# Designing a minibinder for a GNAT family acetyltransferase

The target, a gammaproteobacterial acetyltransferase (GNAT) family protein: MNIEYRFIDVETDYETCYEFRKDAYFCSFATYQGFETFIEGYKERLLERIHHPDWFYFHLWYGGRIIGQLEFRCFSTLKKTGYLHLIYLAAEYRGMGLAGELERFIAGRLMEKGCQYCLLSVSRSNQRTLIHYAKFGWHYDSPNPKHDTTDFYLRVLSE

The starting binder: DDDDDDDDDDDDDDDDGPSLVAALPLNDEEFAAYIEDFIAGKRRLLASVTPEGLRDPRARRQRNAARAILRLAEELLAELRREIRAERRRRR

In silico complex, binder last:
Amino acid sequence: MNIEYRFIDVETDYETCYEFRKDAYFCSFATYQGFETFIEGYKERLLERIHHPDWFYFHLWYGGRIIGQLEFRCFSTLKKTGYLHLIYLAAEYRGMGLAGELERFIAGRLMEKGCQYCLLSVSRSNQRTLIHYAKFGWHYDSPNPKHDTTDFYLRVLSE
Amino acid sequence: DDDDDDDDDDDDDDDDGPSLVAALPLNDEEFAAYIEDFIAGKRRLLASVTPEGLRDPRARRQRNAARAILRLAEELLAELRREIRAERRRRR
Repeated sequence: MNIEYRFIDVETDYETCYEFRKDAYFCSFATYQGFETFIEGYKERLLERIHHPDWFYFHLWYGGRIIGQLEFRCFSTLKKTGYLHLIYLAAEYRGMGLAGELERFIAGRLMEKGCQYCLLSVSRSNQRTLIHYAKFGWHYDSPNPKHDTTDFYLRVLSE
Repeated sequence: DDDDDDDDDDDDDDDDGPSLVAALPLNDEEFAAYIEDFIAGKRRLLASVTPEGLRDPRARRQRNAARAILRLAEELLAELRREIRAERRRRR
């Protein structure tokens, strides 16, 4: 299966970005309650960030269709540490072994920029997602002081 | 000495909310198989740990973290199997 990674064209494909985030939100929380607050300002943030060399916004293309989306950045507030915001696959492409390829792609881009680590935040009640992160080498790091239901997880990119 | 701390909460990495992943199987039976494989892998990893390796405090923390996630996976698998059986009974 030959996946093409393309930078997101926000002007053309924002609706796809929105719908992917909406579905990812439901996959995480089993509800759309709170999604309107969650997505507030998203298009403006995409437009601001998409041309910045340290922000990575990719659509995954296969057979002329967008089948997934990745959002991550280099150099978070921690030294040499990236941040993962989104890994998304359309439902029919899940369970096909693609998740590992996506994790490697993210790690590769971050290491090319000089990152050694990557951070993410996740609701501690999202048990399925915690299993995914543990499978791909993410480890509990610390509670998130800003959002008391979430924790930070850290990955050493060279591993 | 505080001028180096002007990187404030506005540079918070989760300003878009929590990170999201939607890459797991939606089918409960496929996800049960995914968890079973994960459990088997973690059990093999834990069985390979030696007393010599555990002299390192980092290795002990990693072992403890692996035990915790294994318990979570086992509990989740048990819940999932119960739901799969209940769904099969409803279809009969």

Every structure and outcome here is a computer prediction, and none is a laboratory measurement.

## D14->E, L76->W and L80->A

Would D14->E, L76->W and L80->A strengthen the binder's grip on the target? No, the predicted grip is weaker, so the starting binder remains the template, the best design so far, on which each mutant is built.

In the binder's acidic N-terminal tail, D14 hydrogen-bonds to target N144, which E14 only grazes. In the third helix, W76 extends the old leucine's contact with target Q127 to L130 and I131, while A80 gives up a faint touch on target R128. The tryptophan's wider reach brings no net gain in this combination.

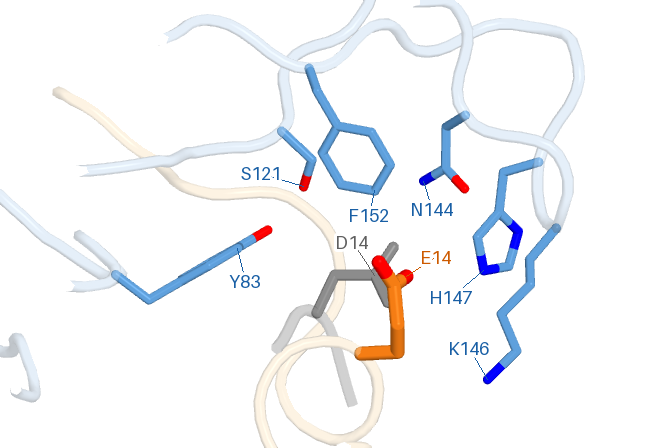
D14->E near target Y83, N144, K146 and H147, with the old side chain gray, the new one orange and target residues blue. Here and below, any dashes link polar atoms that lie close in one sampled model; only those that persist from model to model count as bonds in the text.

## L20->F, L26->M and F38->R

In what direction, if any, would L20->F, L26->M and F38->R move binding? Sharply downward in the prediction, with no reliable bound structure.

In the template, strand residue L20 lies against target A24 and F38, and its backbone pairs with target H85 and I87. Loop residue L26 skims target A91 and R94. The binder's own F38, in its first helix, covers target I131, A134 and K135. Phenylalanine may crowd the strand, or arginine may be repelled by K135, but the effects cannot be separated.

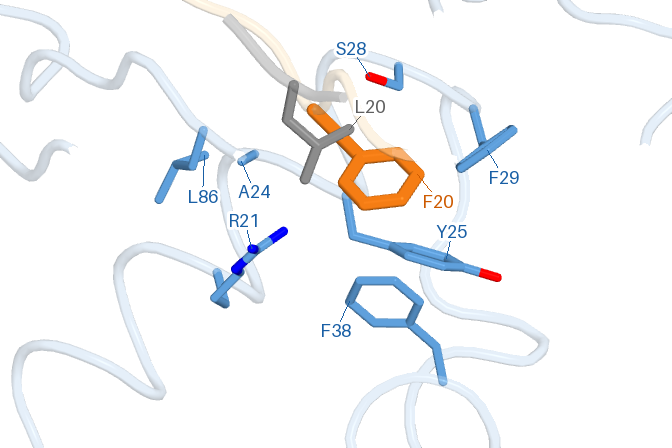
L20->F beside target A24, Y25, F29, F38 and L86.

## V21->L

What is the expected binding outcome of V21->L? Probably much improved binding, and this mutant becomes the template.

Both side chains project from the binder's strand toward target I87, T129, H132 and Y133. Since these partners are unchanged, a reasonable inference is that the longer leucine fills this largely hydrophobic pocket better. The binder's tail also shifts: D16 gains a salt bridge to target K146 and G17 a backbone hydrogen bond to target Y83, while D13 loses its bridge to target R73.

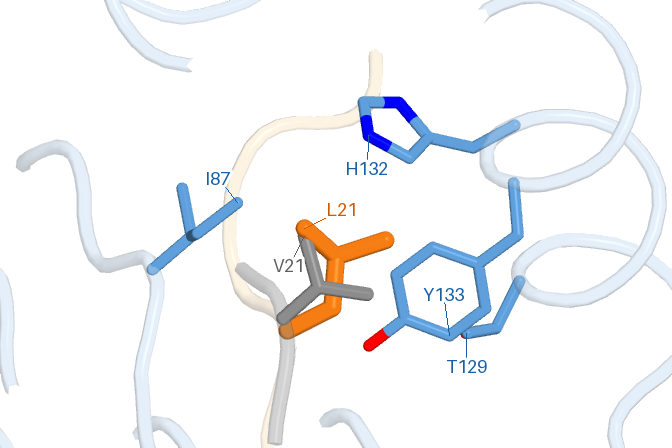
V21->L among target I87, T129, H132 and Y133.

## F31->Y, Q62->R and L72->V

Do F31->Y, Q62->R and L72->V compromise recognition of the target? No, predicted recognition is about the same, and the template stays.

In the first helix, Y31 rests on target R128 just as the phenylalanine did. In the third, neither Q62 nor R62 holds a lasting contact, and the shorter V72 keeps target Q127 but loses I131. These outlying positions seem to tolerate some change.

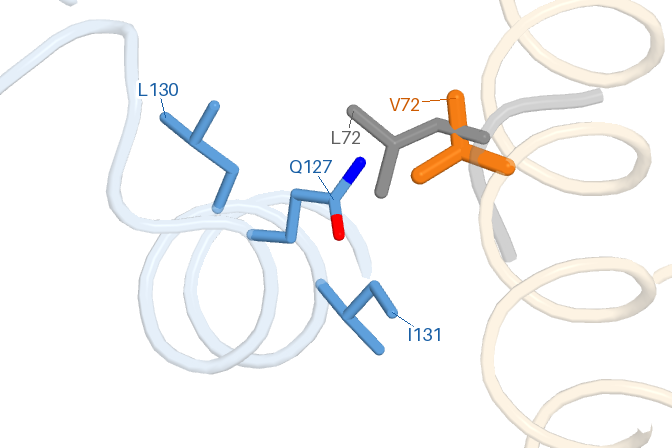
L72->V beside target Q127, L130 and I131.

## L21->R, Y34->W and L76->Q

What's the effect of L21->R, Y34->W and L76->Q on binding? Strongly negative, as modelled: no dependable complex emerges, and the mutations are dropped.

Arginine brings a charge to the pocket that binder L21 fills beside target I87 and Y133. Burying a charge is costly, making this a likely cause. However, the mutant also enlarges binder Y34, which lay on target K135, and replaces binder L76, which met target Q127 and R128.

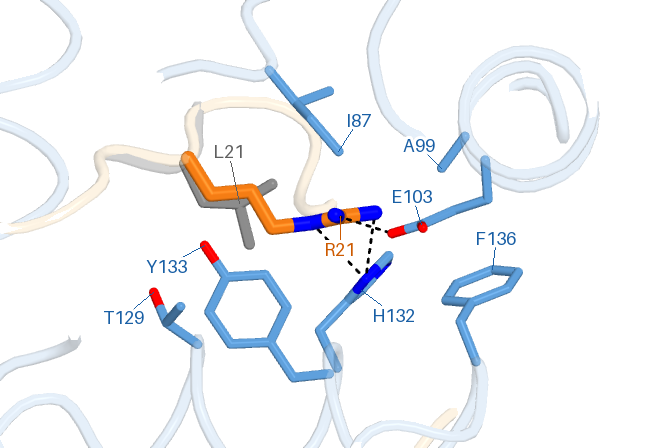
L21->R with target I87, T129, H132, Y133 and F136.

## D8->F

Would D8->F tighten the binder's hold? No, predicted binding stays roughly where it was, so D8 is kept.

This tail aspartate has no persistent partner, and the phenylalanine only brushes target T37 and F38. An aromatic ring probably adds little when it has no pocket to settle into.

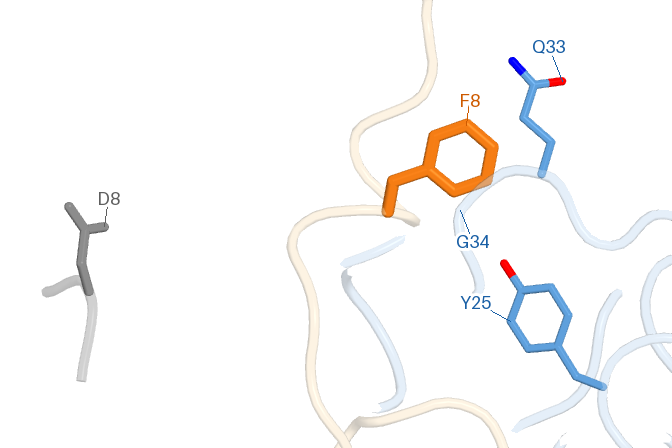
D8->F near target Y25, Q33 and G34, with the old binder laid onto the new pose.

## L21->I, F38->L and I69->V

Which way, if any, would L21->I, F38->L and I69->V move binding? Steeply downward, by prediction, leaving the template in place.

Each substitution looks conservative, yet each sheds a partner. Binder I21 loses target I87, binder L38 loses target A134, and third-helix V69 loses target I131. Isoleucine branches next to the backbone, as the original valine does, so the pocket may prefer leucine's shape, though this mutant does not test that alone.

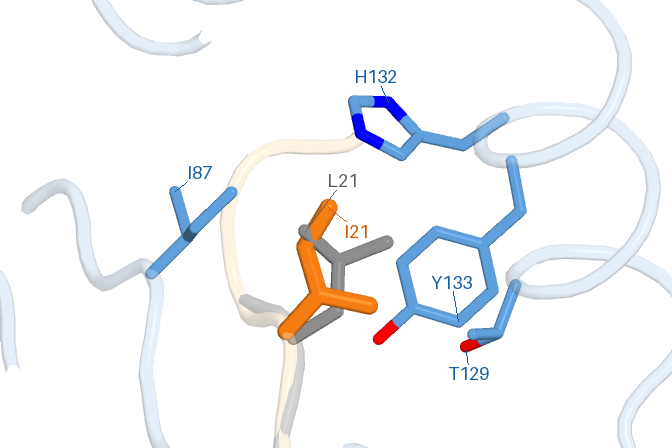
L21->I among target I87, T129, H132 and Y133.

## G17->D, S19->G and L20->F

What binding outcome is expected from G17->D, S19->G and L20->F? Probably much diminished binding, with no trustworthy docked structure, so none is kept.

All of these sit in or just before the binder's strand. The G17 backbone bonds to target Y83, and aspartate would restrict its flexibility. Glycine at 19 removes the hydroxyl that bonds to the backbone of target L84 and S121. F20 again puts a ring where leucine fits, here against target A24, Y25, F38 and L86. Any of them could unsettle the strand pairing.

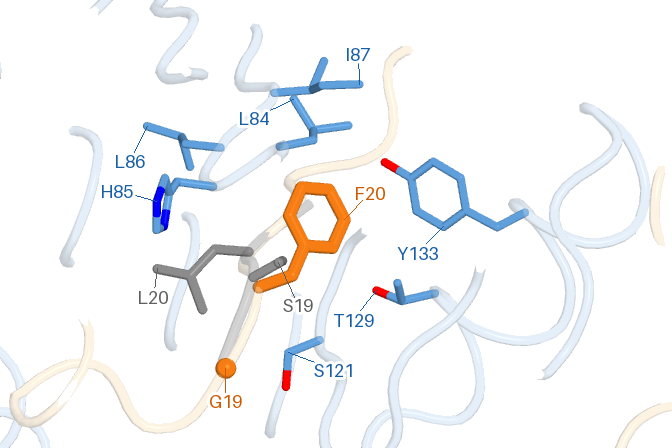
L20->F and S19->G alongside target L84, H85, L86, I87 and S121.

## D15->G, L26->F and L72->V

Do D15->G, L26->F and L72->V impair recognition? Yes, predicted recognition suffers badly and no convincing complex forms, so the template stands.

G15 removes the tail's salt bridge to target R73, and F26 adds bulk where the loop leucine meets target A91. V72 appeared earlier in a neutral mutant, which points suspicion toward the other mutations or the combination.

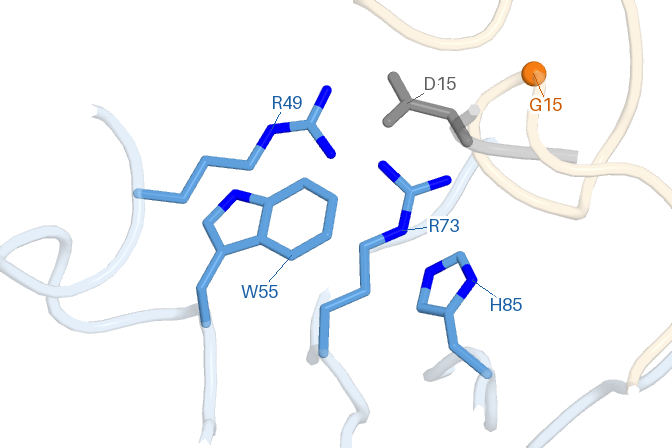
D15->G near target R49, W55, R73 and H85, with the mutant laid onto the earlier design's pose.

## A23->Y

What's the effect of A23->Y on binding? Strongly negative in the model, which finds no reliable placement for the binder, so alanine stays.

Binder A23 sits just past the strand, against target L89. This mutation comes alone, so the loss belongs to it. The likely reason is that a tyrosine ring cannot fit where a methyl group already reaches the target.

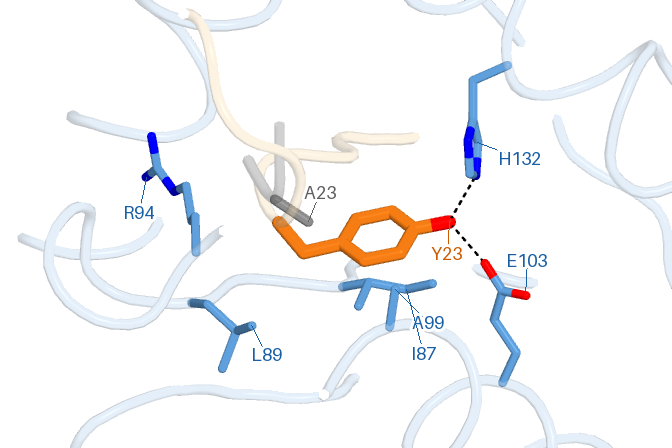
A23->Y near target I87, L89, R94 and A99.

## S19->Q, Q62->K and A65->H

Would S19->Q, Q62->K and A65->H strengthen the grip? No, the predicted grip is far weaker, without a credible bound structure, and the template is retained.

Binder Q62 and A65, in the third helix, have no lasting target contacts to lose. Binder S19 does, bonding to the backbone of target L84 and S121. Glutamine is also polar but may be too long to make those bonds, so it is the leading suspect.

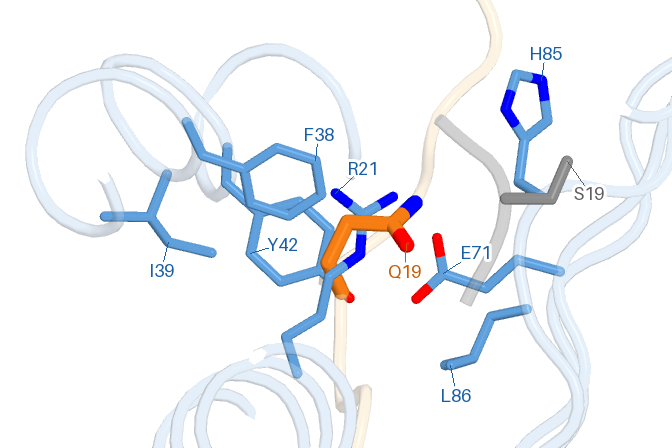
S19->Q near target R21, F38, E71, H85 and L86, with the mutant laid onto the earlier design's pose.

## L24->K, Q62->D and L72->I

In what direction, if any, would L24->K, Q62->D and L72->I shift binding? Far downward, as computed, so they are discarded.

Binder L24, in the loop after the strand, rests on target R128 and H132. K24 loses R128 and only skims target R94 and H132, plausibly because a positive charge is unwelcome between arginines. Meanwhile, binder D62 grazes target H139, and binder I72 loses target I131.

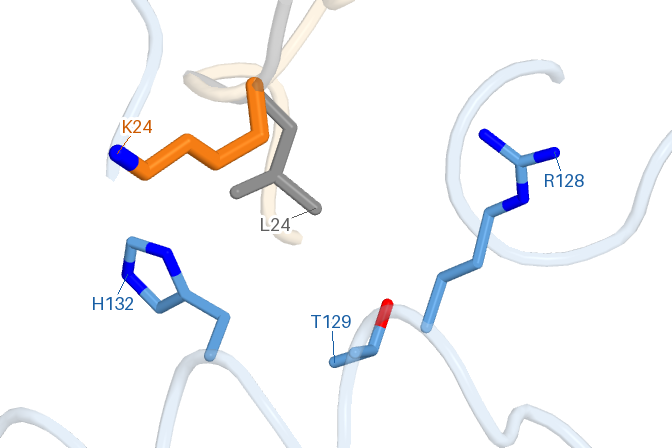
L24->K beside target R128, T129 and H132.

## D14->S, F38->Y and L80->A

What is the expected outcome of D14->S, F38->Y and L80->A? Probably much poorer binding, and the template holds.

Binder S14 picks up target K146, and A80 grazes target R128 as the leucine did. Binder Y38 keeps target I131 and K135 but loses A134. Nearer the strand, binder L21 trades target H132 for L120 and V122, and binder L24 leaves target R128. The added hydroxyl at 38 may displace the binder, although no mutant isolates it.

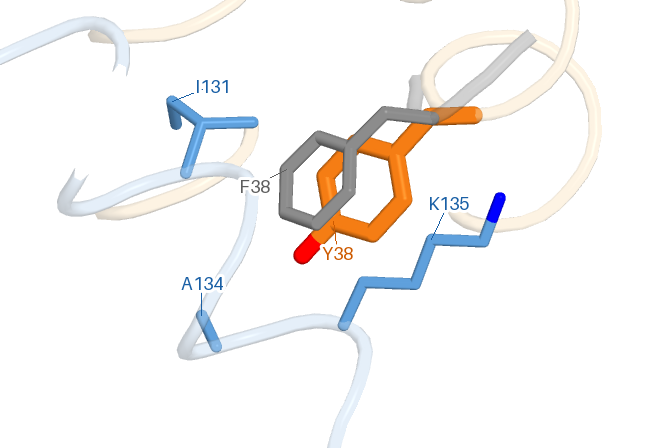
F38->Y against target I131, A134 and K135.

## P18->Q, F38->A and L72->M

Do P18->Q, F38->A and L72->M compromise recognition? No, predicted recognition improves, and this mutant becomes the template.

Just before the strand, Q18 keeps the proline's contact with target F29 but loses target F38. Binder A38 still meets target A134 and K135, while the flexible M72 adds target L130 to Q127 and I131. Binder F31 now reaches target I131 and binder Y34 reaches target H132 and F136, although binder D28 loses its salt bridge to target R128. Removing the ring at 38 may let the first helix settle differently, but the credit belongs to the set.

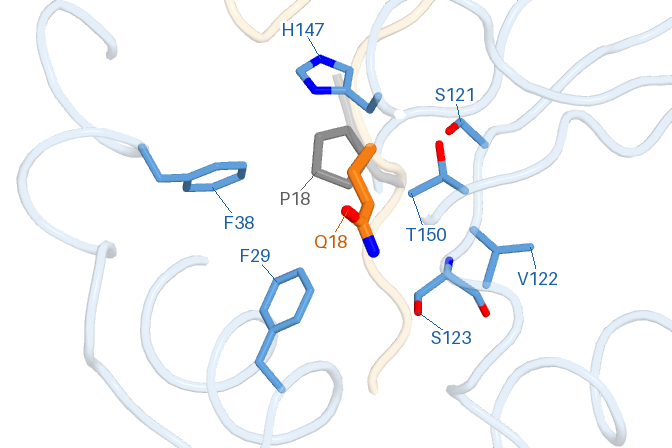
P18->Q near target F29, F38, V122 and S123.

## S19->T, L45->H and I69->L

What's the effect of S19->T, L45->H and I69->L? Positive, according to the prediction, and all are carried into a new template.

Binder T19 preserves serine's hydrogen bonds to the backbone of target L84 and S121, and adds packing against target L84 and L120. That suggests room for a methyl group while the hydroxyl stays in place. In the first helix, H45 meets target H139 as the leucine did, and binder L69 moves from target Y153 to A134. Threonine is an appealing explanation, but it is not tested alone.

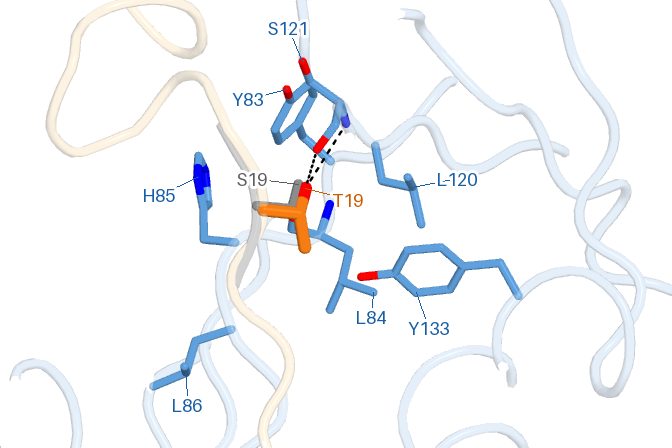
S19->T among target L84, H85, L120 and S121.

## D5->E, D15->A and Y34->F

Would D5->E, D15->A and Y34->F firm up the grip? No, computed binding hardly moves, and the template is unchanged.

Tail positions 5 and 15 have no stable partners before or after, since D15 no longer bridges to target R73 in this template. Binder F34 loses the tyrosine's hydrogen bond to target H132 but keeps its packing on H132 and K135 and adds I131 and F136. The ring seems to matter more than its hydroxyl.

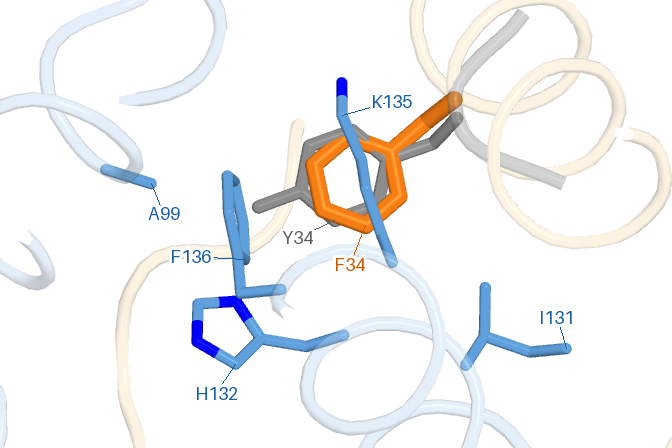
Y34->F beside target I131, H132, K135 and F136.

## L24->F, A38->S and A73->V

Which way, if any, would L24->F, A38->S and A73->V move binding? Sharply downward in the model, with no dependable complex, so the template stays.

F24 adds bulk where the binder's leucine fits against target R128 and H132. S38 brings a hydroxyl to the patch of target I131, A134 and K135, and third-helix V73 enlarges an alanine that only skimmed target I131. Crowding or a poorly satisfied hydroxyl could be responsible.

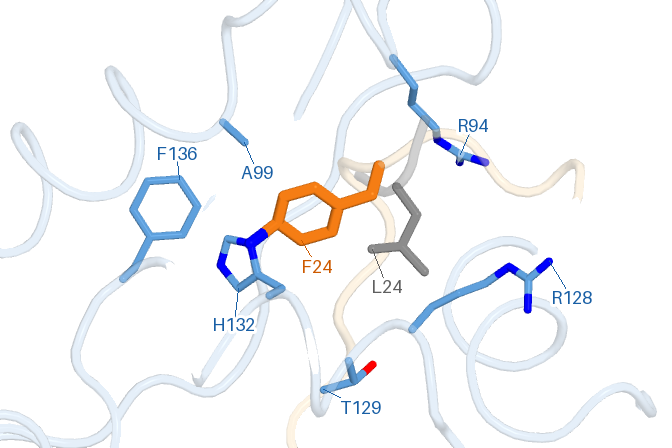
L24->F near target R94, R128, T129 and H132.

## The best design and what the target wants

The best design carries P18->Q, S19->T, V21->L, F38->A, L45->H, I69->L and L72->M. It is predicted to bind far better than the starting binder, with a confidently modelled interface.

Its sequence: DDDDDDDDDDDDDDDDGQTLLAALPLNDEEFAAYIEDAIAGKRRHLASVTPEGLRDPRARRQRNAARALLRMAEELLAELRREIRAERRRRR

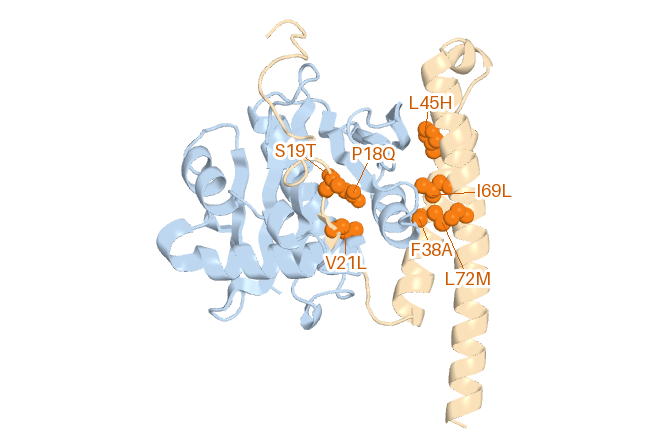
The whole final complex, with the target pale blue, the binder pale orange and side chains that differ from the start as orange spheres.

The predictions favor a short binder strand whose backbone pairs with target H85, I87 and L89. Leucine at binder position 21, facing target I87, T129, H132 and Y133, is the clearest gain. Around it, they favor a small hydroxyl-bearing residue at 19, leucine at 20 and 24, and alanine at 22 and 23.

They also favor largely nonpolar cover for the target helix from Q127 to K135. The binder supplies aromatic rings at 31 and 34, alanine at 38, leucine at 69 and methionine at 72, though the last three are supported only in combinations. The acidic tail changes partners readily and appears to offer less.

Avoid tyrosine at binder position 23, which is predicted to be damaging on its own. On weaker evidence from combined mutations, also avoid rings at 20 and 24, positive charges at 21 and 24, and glycine or glutamine at 19.